The binder covers a surface of a Bacillaceae cyclophilin-like domain-containing protein that runs from a set of strands, across adjoining loops, to a helix. Aromatic side chains lie among acidic ones along this face. All structures and binding effects described here are computed, and none is measured.

Target sequence: MRSFSGKIMVQEEKGSEVLMLRTIPVAKLFALYNEEEIELSIYQLNPLAGKNLVKSYQGIAEVFFFEGNQMFYTGTKYVNDFWVNDEDIIQELETLVGKDVIILVNNRKIK

The starting design is a 68-residue minibinder with two helices: PKETPAELRQQLAFLQNRADAFEAAIELVEEEMEREPTAESKRIYKQLKKRLARVLELMARVEEALAQ

Predicted structure:
Amino acid sequence: MRSFSGKIMVQEEKGSEVLMLRTIPVAKLFALYNEEEIELSIYQLNPLAGKNLVKSYQGIAEVFFFEGNQMFYTGTKYVNDFWVNDEDIIQELETLVGKDVIILVNNRKIK
Amino acid sequence: PKETPAELRQQLAFLQNRADAFEAAIELVEEEMEREPTAESKRIYKQLKKRLARVLELMARVEEALAQ
Repeated sequence: MRSFSGKIMVQEEKGSEVLMLRTIPVAKLFALYNEEEIELSIYQLNPLAGKNLVKSYQGIAEVFFFEGNQMFYTGTKYVNDFWVNDEDIIQELETLVGKDVIILVNNRKIK
Repeated sequence: PKETPAELRQQLAFLQNRADAFEAAIELVEEEMEREPTAESKRIYKQLKKRLARVLELMARVEEALAQ
């Protein structure tokens, strides 16, 4: 239903490493799917062959994003968490750091 | 397929980084709740603790796989 594309990046923020799709923390990008049943497909883009399916997931999405500051700290602490069917999406995307991906999300409650 | 020891060590390092971030966020929220507990800060605290526990569980599984 929706498509998200870009490079998987890790951005260091005040001693924290935050997984990003382009410039947006992953959990922030997918937060609207929290507690919804989804189908999620991750593709890696290949300049020569188009796209390759890395993995598909189907089930309840659990998405959590936290952004906070400490009193003597000018930066922001981020916490990314994203699971589908008890499988850790953050760890899967970490294997793709530096690569261009397409992530497809189908929000259908009847499976 | 089974991950190599090098891949497992990379996974563990990233999980440790996530656990550290959760623990730092929990400390921040604990300080906020000590000053003024709210329904929102209590909700965030519970979520952080729950999600830290899941990360720690994954870390233990990866550590077990490395020991084999």

Initially, the binder's first helix sets F14 against target I90, Q91 and E94, while R18 forms salt bridges to target D81 and D88. The second helix covers target F64, F66 and W83 and offers basic residues to E62, D81 and D86. Each round mutates the current lead, the best design so far, and is compared with it.

## Round 1: L15S, A21S

In complex with the target, the L15S/A21S variant is predicted to bind less favorably than the current lead. In the first helix, L15 rests against target Q91, which the smaller serine scarcely reaches, and binder F14 and R18 also lose contact with Q91. Position 21 only grazes the target either way, so the loss may arise around Q91.

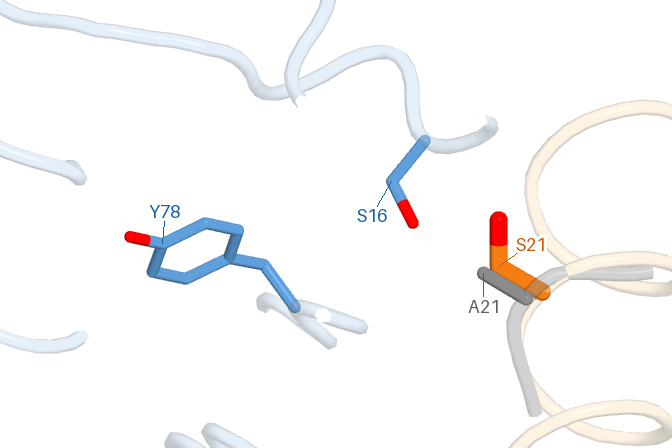
A21S near target S16 and Y78, with the old side chain gray, the new one orange and target residues blue. Only one of the repeated predictions is pictured each time, with dashes for its possible hydrogen bonds; the text follows the consensus of the predictions, so the two can differ.

## Round 2: L15E, R18T, L58A

For L15E, R18T and L58A together, the predicted binding verdict is strongly unfavorable. No reliable pose emerges. Threonine cannot reproduce R18's salt bridges to target D81 and D88, glutamate adds negative charge nearby, and alanine shortens a second-helix side chain that lay against D88. Any of these could contribute.

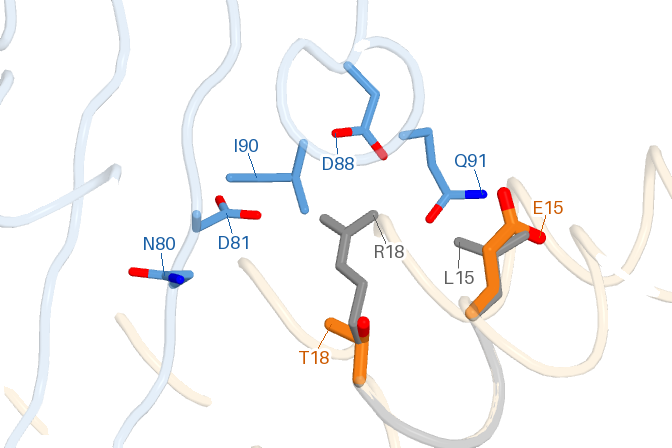
R18T and L15E, overlaid on the earlier pose, near target D81, D88, I90 and Q91.

## Round 3: Q11A, R18K

The computed verdict on Q11A with R18K is reduced binding. The complex cannot be placed confidently. Binder Q11 only brushes target Q91, which casts suspicion on R18K: lysine keeps the charge but lacks the broad guanidinium group that can span target D81 and D88.

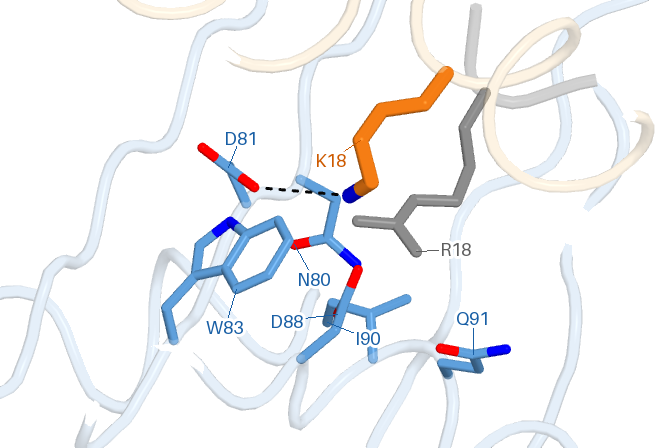
R18K near target D81, D88, I90 and Q91.

## Round 4: L15N, R54G

The L15N/R54G variant is modelled to bind less favorably than the current lead. Its pose is uncertain. Glycine removes the side chain that pairs with target E62 and D86 and lies on W83, and may loosen the second helix. The effect of L15N, beside target Q91, cannot be separated here.

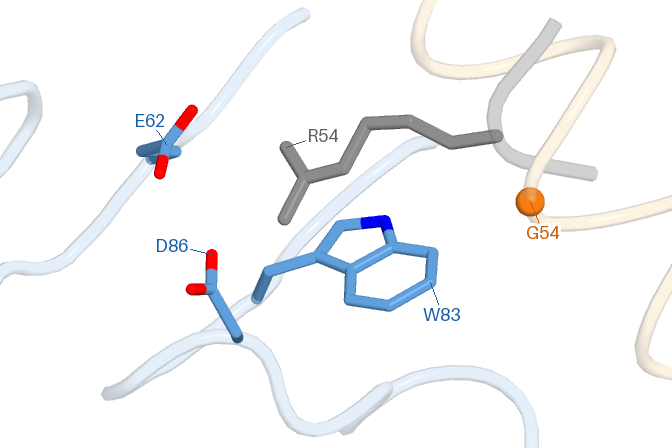
R54G near target E62, W83 and D86.

## Round 5: N17H, L28K, L48P

Looking at N17H, L28K and L48P, the predicted verdict is strongly unfavorable. No dependable pose is found. Binder N17 makes little contact, but L28 and L48 both cover target F66, with L48 also on F64. Lysine brings charge to this nonpolar patch, and proline probably disrupts the second helix.

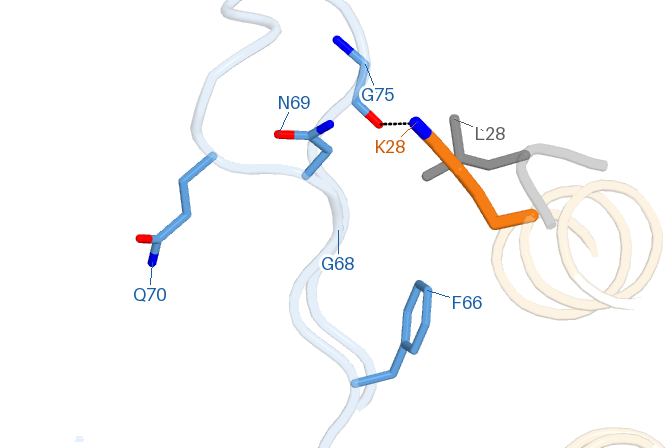
L28K near target F66, G68 and G75.

## Round 6: F14L, L28K, R54K

The computed verdict on F14L, L28K and R54K is greatly reduced binding. The binder has no well-defined placement. Leucine offers less surface to target I90, Q91 and E94, and lysine at 54 may bridge E62 and D86 less well. L28K recurs without the proline, but its share remains unknown.

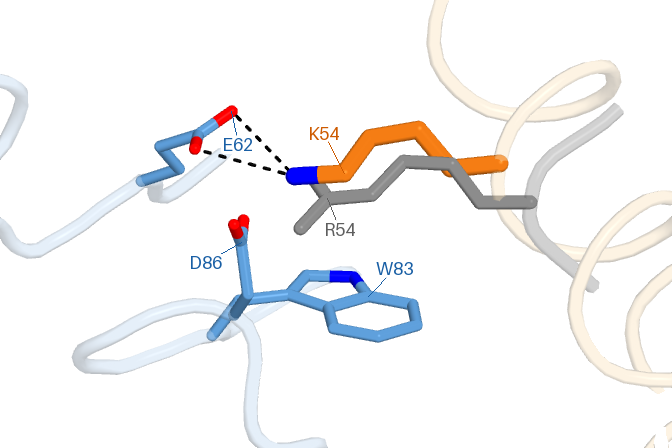
R54K near target E62, W83 and D86.

## Round 7: Q10R, L28N

The Q10R/L28N variant is predicted to bind more favorably than the current lead. At position 10, a hydrogen bond to target E94 becomes a salt bridge. At the other end of the first helix, N28 gives up leucine's contacts with target F66 and G68, instead hydrogen-bonding to the G75 backbone and touching T76. Either change could help, and both are carried forward.

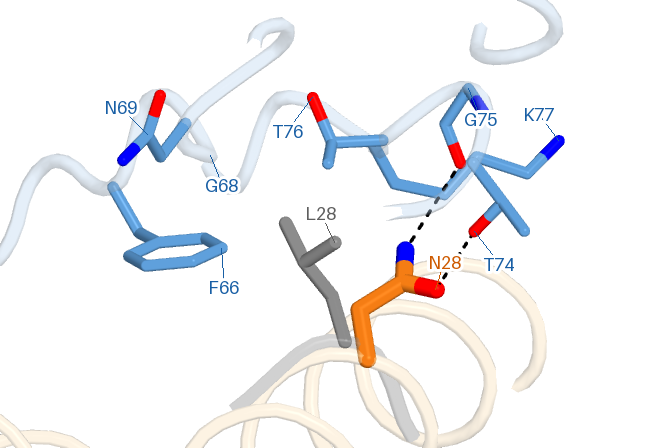
L28N near target F66, G68, G75 and T76.

## Round 8: L15N, Q47R

For L15N with Q47R, the predicted binding verdict is favorable. R47 keeps glutamine's contact with target F64 and adds salt bridges to E35 and E62, while N15 hydrogen-bonds to target Q91. The pose shifts: binder R43 reaches E35, F14 meets V10 and I44 meets F72, while F14 and R18 leave Q91.

Better charge pairing plausibly contributes, and the tolerance of L15N here points toward R54G as the liability in round 4. Both mutations enter the current lead.

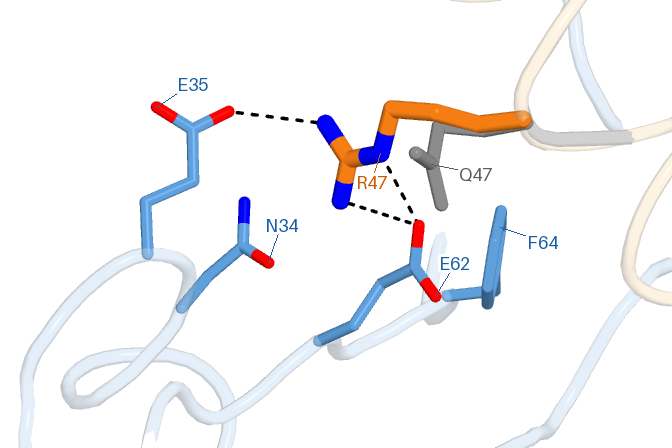
Q47R near target E35, E62 and F64, with the old binder overlaid on the new pose.

## Round 9: E3F, I44Y

The computed verdict on E3F with I44Y is improved binding. In the binder's N-terminal loop, E3 has no lasting contact, whereas phenylalanine lies against target T95. In the second helix, tyrosine trades isoleucine's contact with target M71 for F64 while keeping F72, placing a ring among rings. Binder Q11 also gains a hydrogen bond to Q91. Added aromatic packing may explain the gain, and both mutations are retained.

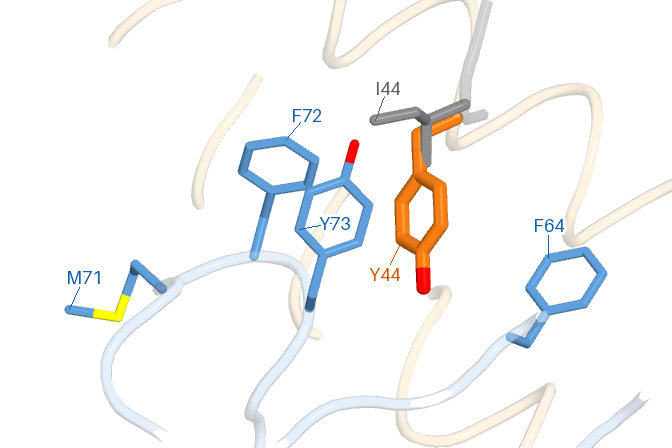
I44Y near target F64, M71 and F72.

## Round 10: A39E, R51K

The A39E/R51K variant is predicted to bind about as favorably as the current lead. Position 39 stays clear of the target. K51 reproduces arginine's salt bridges to target E62 and D86 and its packing on F64 and W83, suggesting that either long, basic side chain serves. Neither mutation is kept.

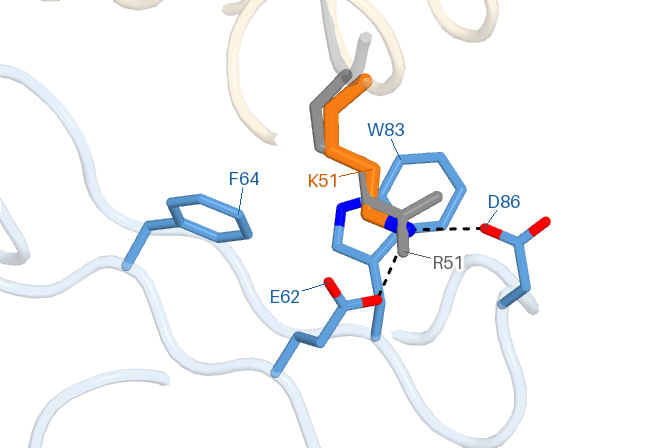
R51K near target E62, F64, W83 and D86.

## Round 11: N28A, R51A

Looking at N28A and R51A, the modelled verdict is unfavorable. N28 no longer holds a steady contact in the current lead, and alanine there picks up target Y73. A51, however, loses the salt bridges and aromatic contacts of arginine and only skims target D81, making it the likelier cause.

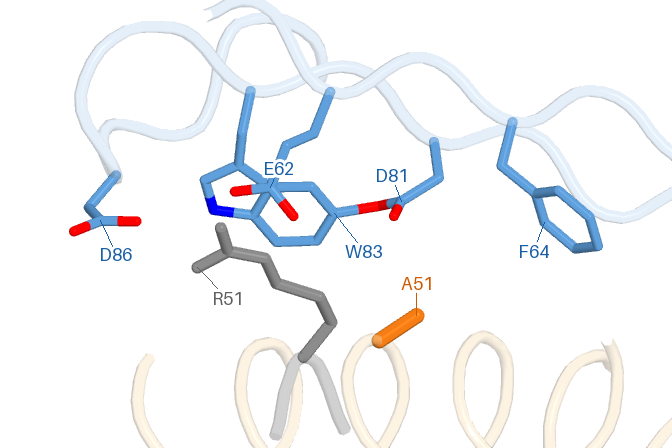
R51A near target E62, F64, D81, W83 and D86.

## Round 12: R47H, K50Q, R51M

The predicted verdict on R47H, K50Q and R51M is sharply reduced binding. H47 and M51 still touch target F64, but the salt bridges from these second-helix positions to E35, E62 and D86 all disappear. Packing alone appears unable to replace positive charge over this acidic patch.

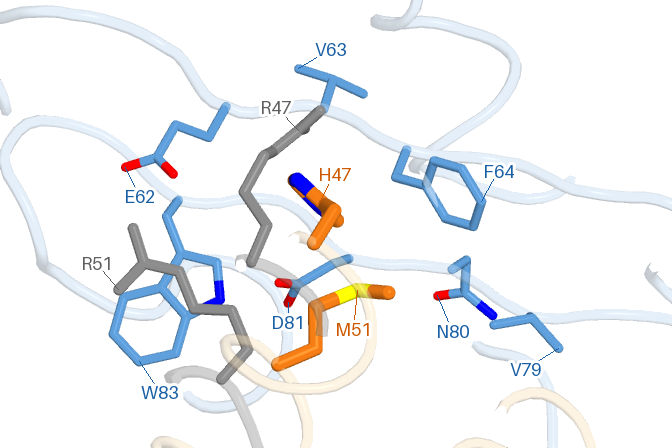
R51M and R47H near target E62, F64, D81 and W83.

## Round 13: R18F, R51F

The R18F/R51F variant is expected to bind far less favorably than the current lead. No trustworthy pose results. Each helix loses an arginine that pairs with target carboxylates, D81 and D88 for R18 and E62 and D86 for R51. Phenylalanine would crowd these groups without offsetting their charge.

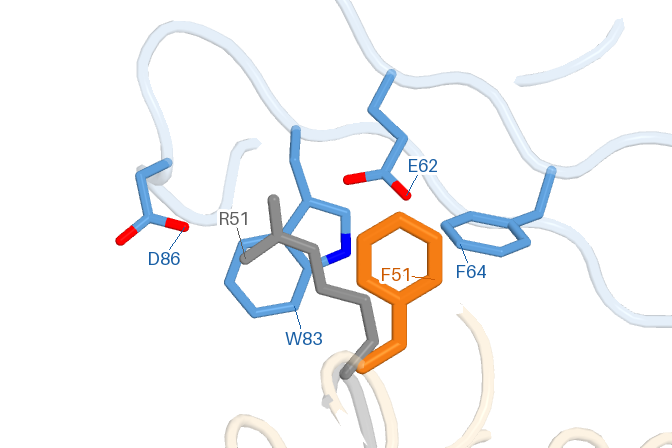
R51F, overlaid on the earlier pose, near target E62, F64, W83 and D86.

## Round 14: Q11N, K50Y, R51K

For Q11N, K50Y and R51K, the predicted binding verdict is favorable. N11 keeps the hydrogen bond to target Q91 and adds one to E94. Y50 exchanges lysine's salt bridge to target D86 for a hydrogen bond and packs against W83. K51 pairs with E62 and D81, while binder R47 takes up D86.

Because R51K appeared neutral in round 10, the gain may come from N11, Y50 or the rearranged charge pairs. All three mutations are carried forward.

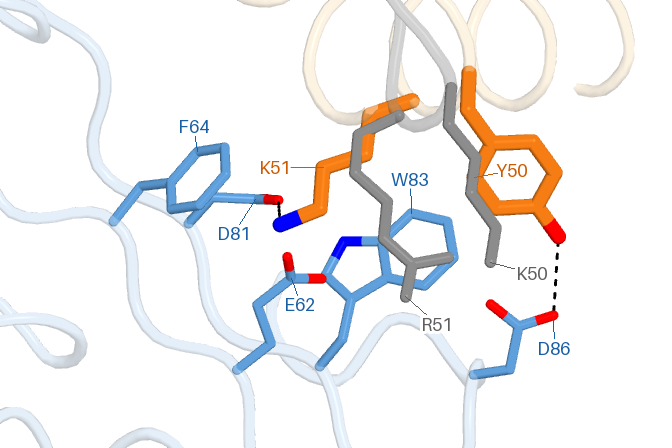
R51K and K50Y near target E62, F64, D81, W83 and D86.

## Round 15: R18M, S41R

The computed verdict on R18M with S41R is much reduced binding. The pose becomes unreliable. Binder S41 has no persistent target contact, so the likelier cause is R18M: methionine could still pack on target I90 but cannot pair with D81 or D88.

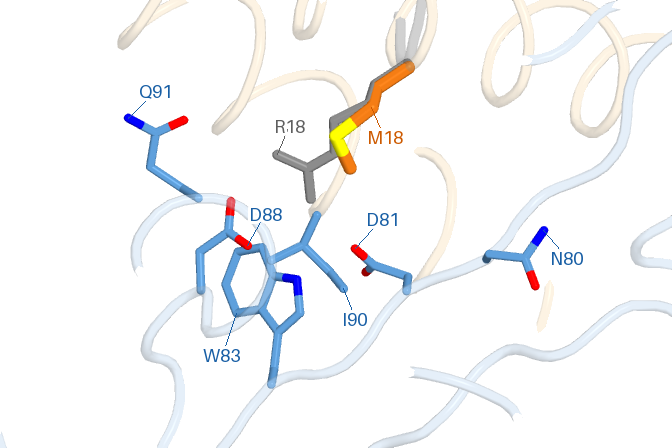
R18M, overlaid on the earlier pose, near target D81, D88 and I90.

## Round 16: Y44F, K51Q

The Y44F/K51Q variant is modelled to bind far less favorably than the current lead. F44 stays on target F64 and adds F66. Q51 hydrogen-bonds to W83 but forfeits the salt bridges to E62 and D81, and binder R47 loses its own to E62 and D86. The charge at 51 may therefore support the surrounding network.

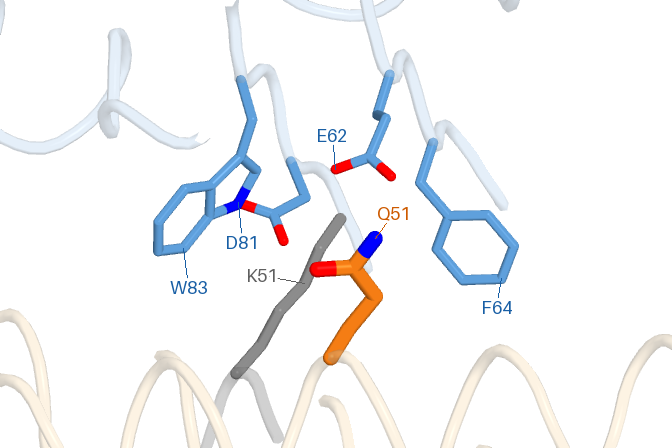
K51Q near target E62, F64, D81 and W83.

## Round 17: F14D, D20E

Looking at F14D and D20E, the predicted verdict is strongly unfavorable. No convincing pose remains. Binder F14 nestles among target V10, E17, L19, I90 and E94, where aspartate would remove nonpolar bulk and put an acid beside glutamates. D20E, next to target K77, is conservative and less suspect.

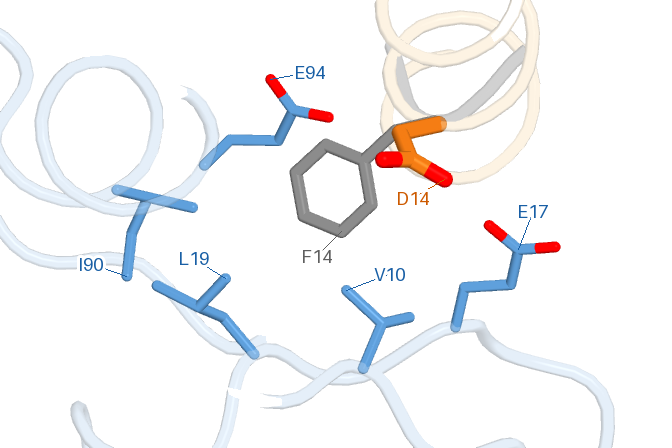
F14D, overlaid on the earlier pose, near target V10, E17, L19, I90 and E94.

## Round 18: N11Q, Y44I, K51R

The computed verdict on N11Q, Y44I and K51R is reduced binding. These reversions cost position 11 its hydrogen bonds to target Q91 and E94 and move position 44 from F64 to M71 and F72. Binder Y50 also leaves W83. R51 preserves the salt bridges to E62 and D81, so the loss probably lies mainly elsewhere.

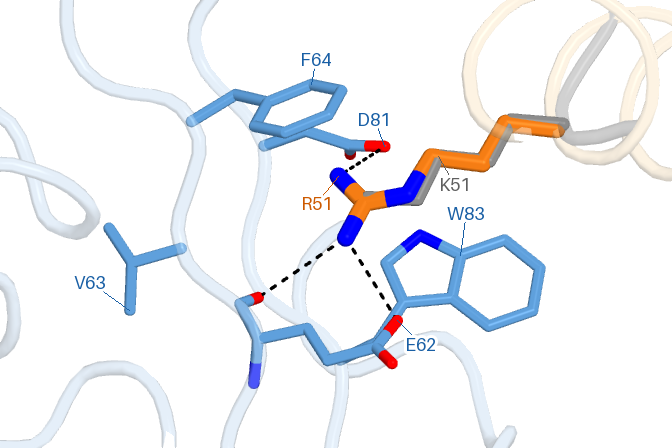
K51R near target E62, F64, D81 and W83.

## Round 19: Y44R, K51P

In complex with the target, the Y44R/K51P variant is predicted to bind far less favorably than the current lead. R44 touches target F72 instead of F64. P51 still meets F64 and W83, but has no charge for E62 and D81 and may distort the helix. Binder R47 also parts from D86, and Y50 from W83.

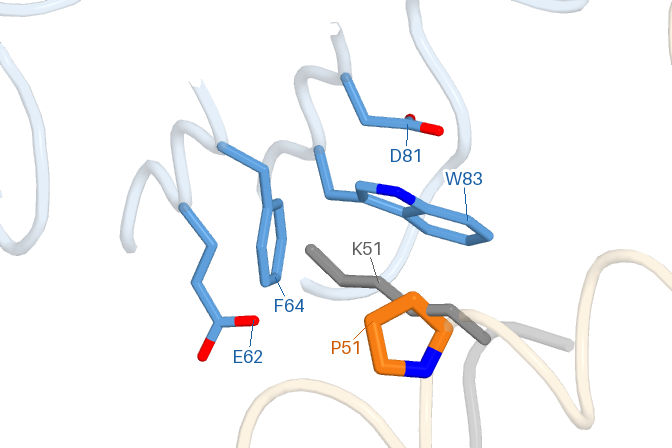
K51P near target E62, F64, D81 and W83.

## The final design

The best design is that of round 14, carrying E3F, Q10R, Q11N, L15N, L28N, I44Y, Q47R, K50Y and R51K. It has a confidently modelled interface and is predicted to bind far better than the start.

Final sequence: PKFTPAELRRNLAFNQNRADAFEAAIENVEEEMEREPTAESKRYYKRLKYKLARVLELMARVEEALAQ

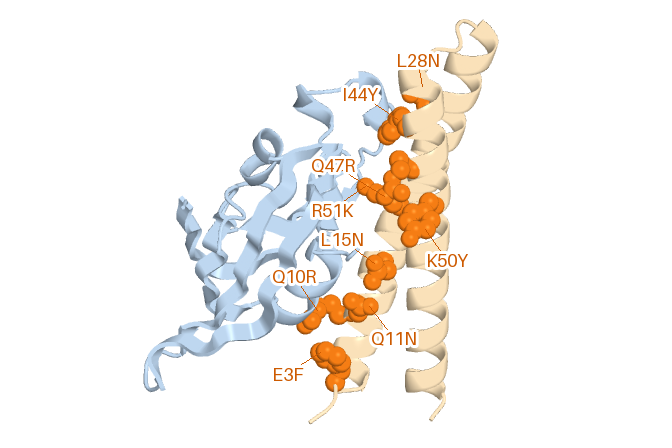
The final complex, with the target pale blue, the binder pale orange and side chains that differ from the start as orange spheres.

## What the target wants

The predictions favor basic side chains facing the target's acids, though every mutation is tested in combination and individual roles are inferred. Binder position 18 favors arginine against target D81 and D88; every variant replacing it, even with lysine, loses a reliable pose. Position 51 accepts lysine or arginine, which can pack on target F64 and W83 while reaching nearby carboxylates. R43, R47 and R54 extend this network across target E35, E62 and D86.

Aromatic residues are favored at binder position 14, against target V10, L19 and I90, with support from Y44 on F64, Y50 on W83 and F3 on T95. Along the target's helix, R10, N11 and N15 supply polar partners for Q91 and E94.

The predictions argue against neutral residues at 18 or 51, a smaller or acidic residue at 14, replacement of R54, and proline or glycine within the second helix.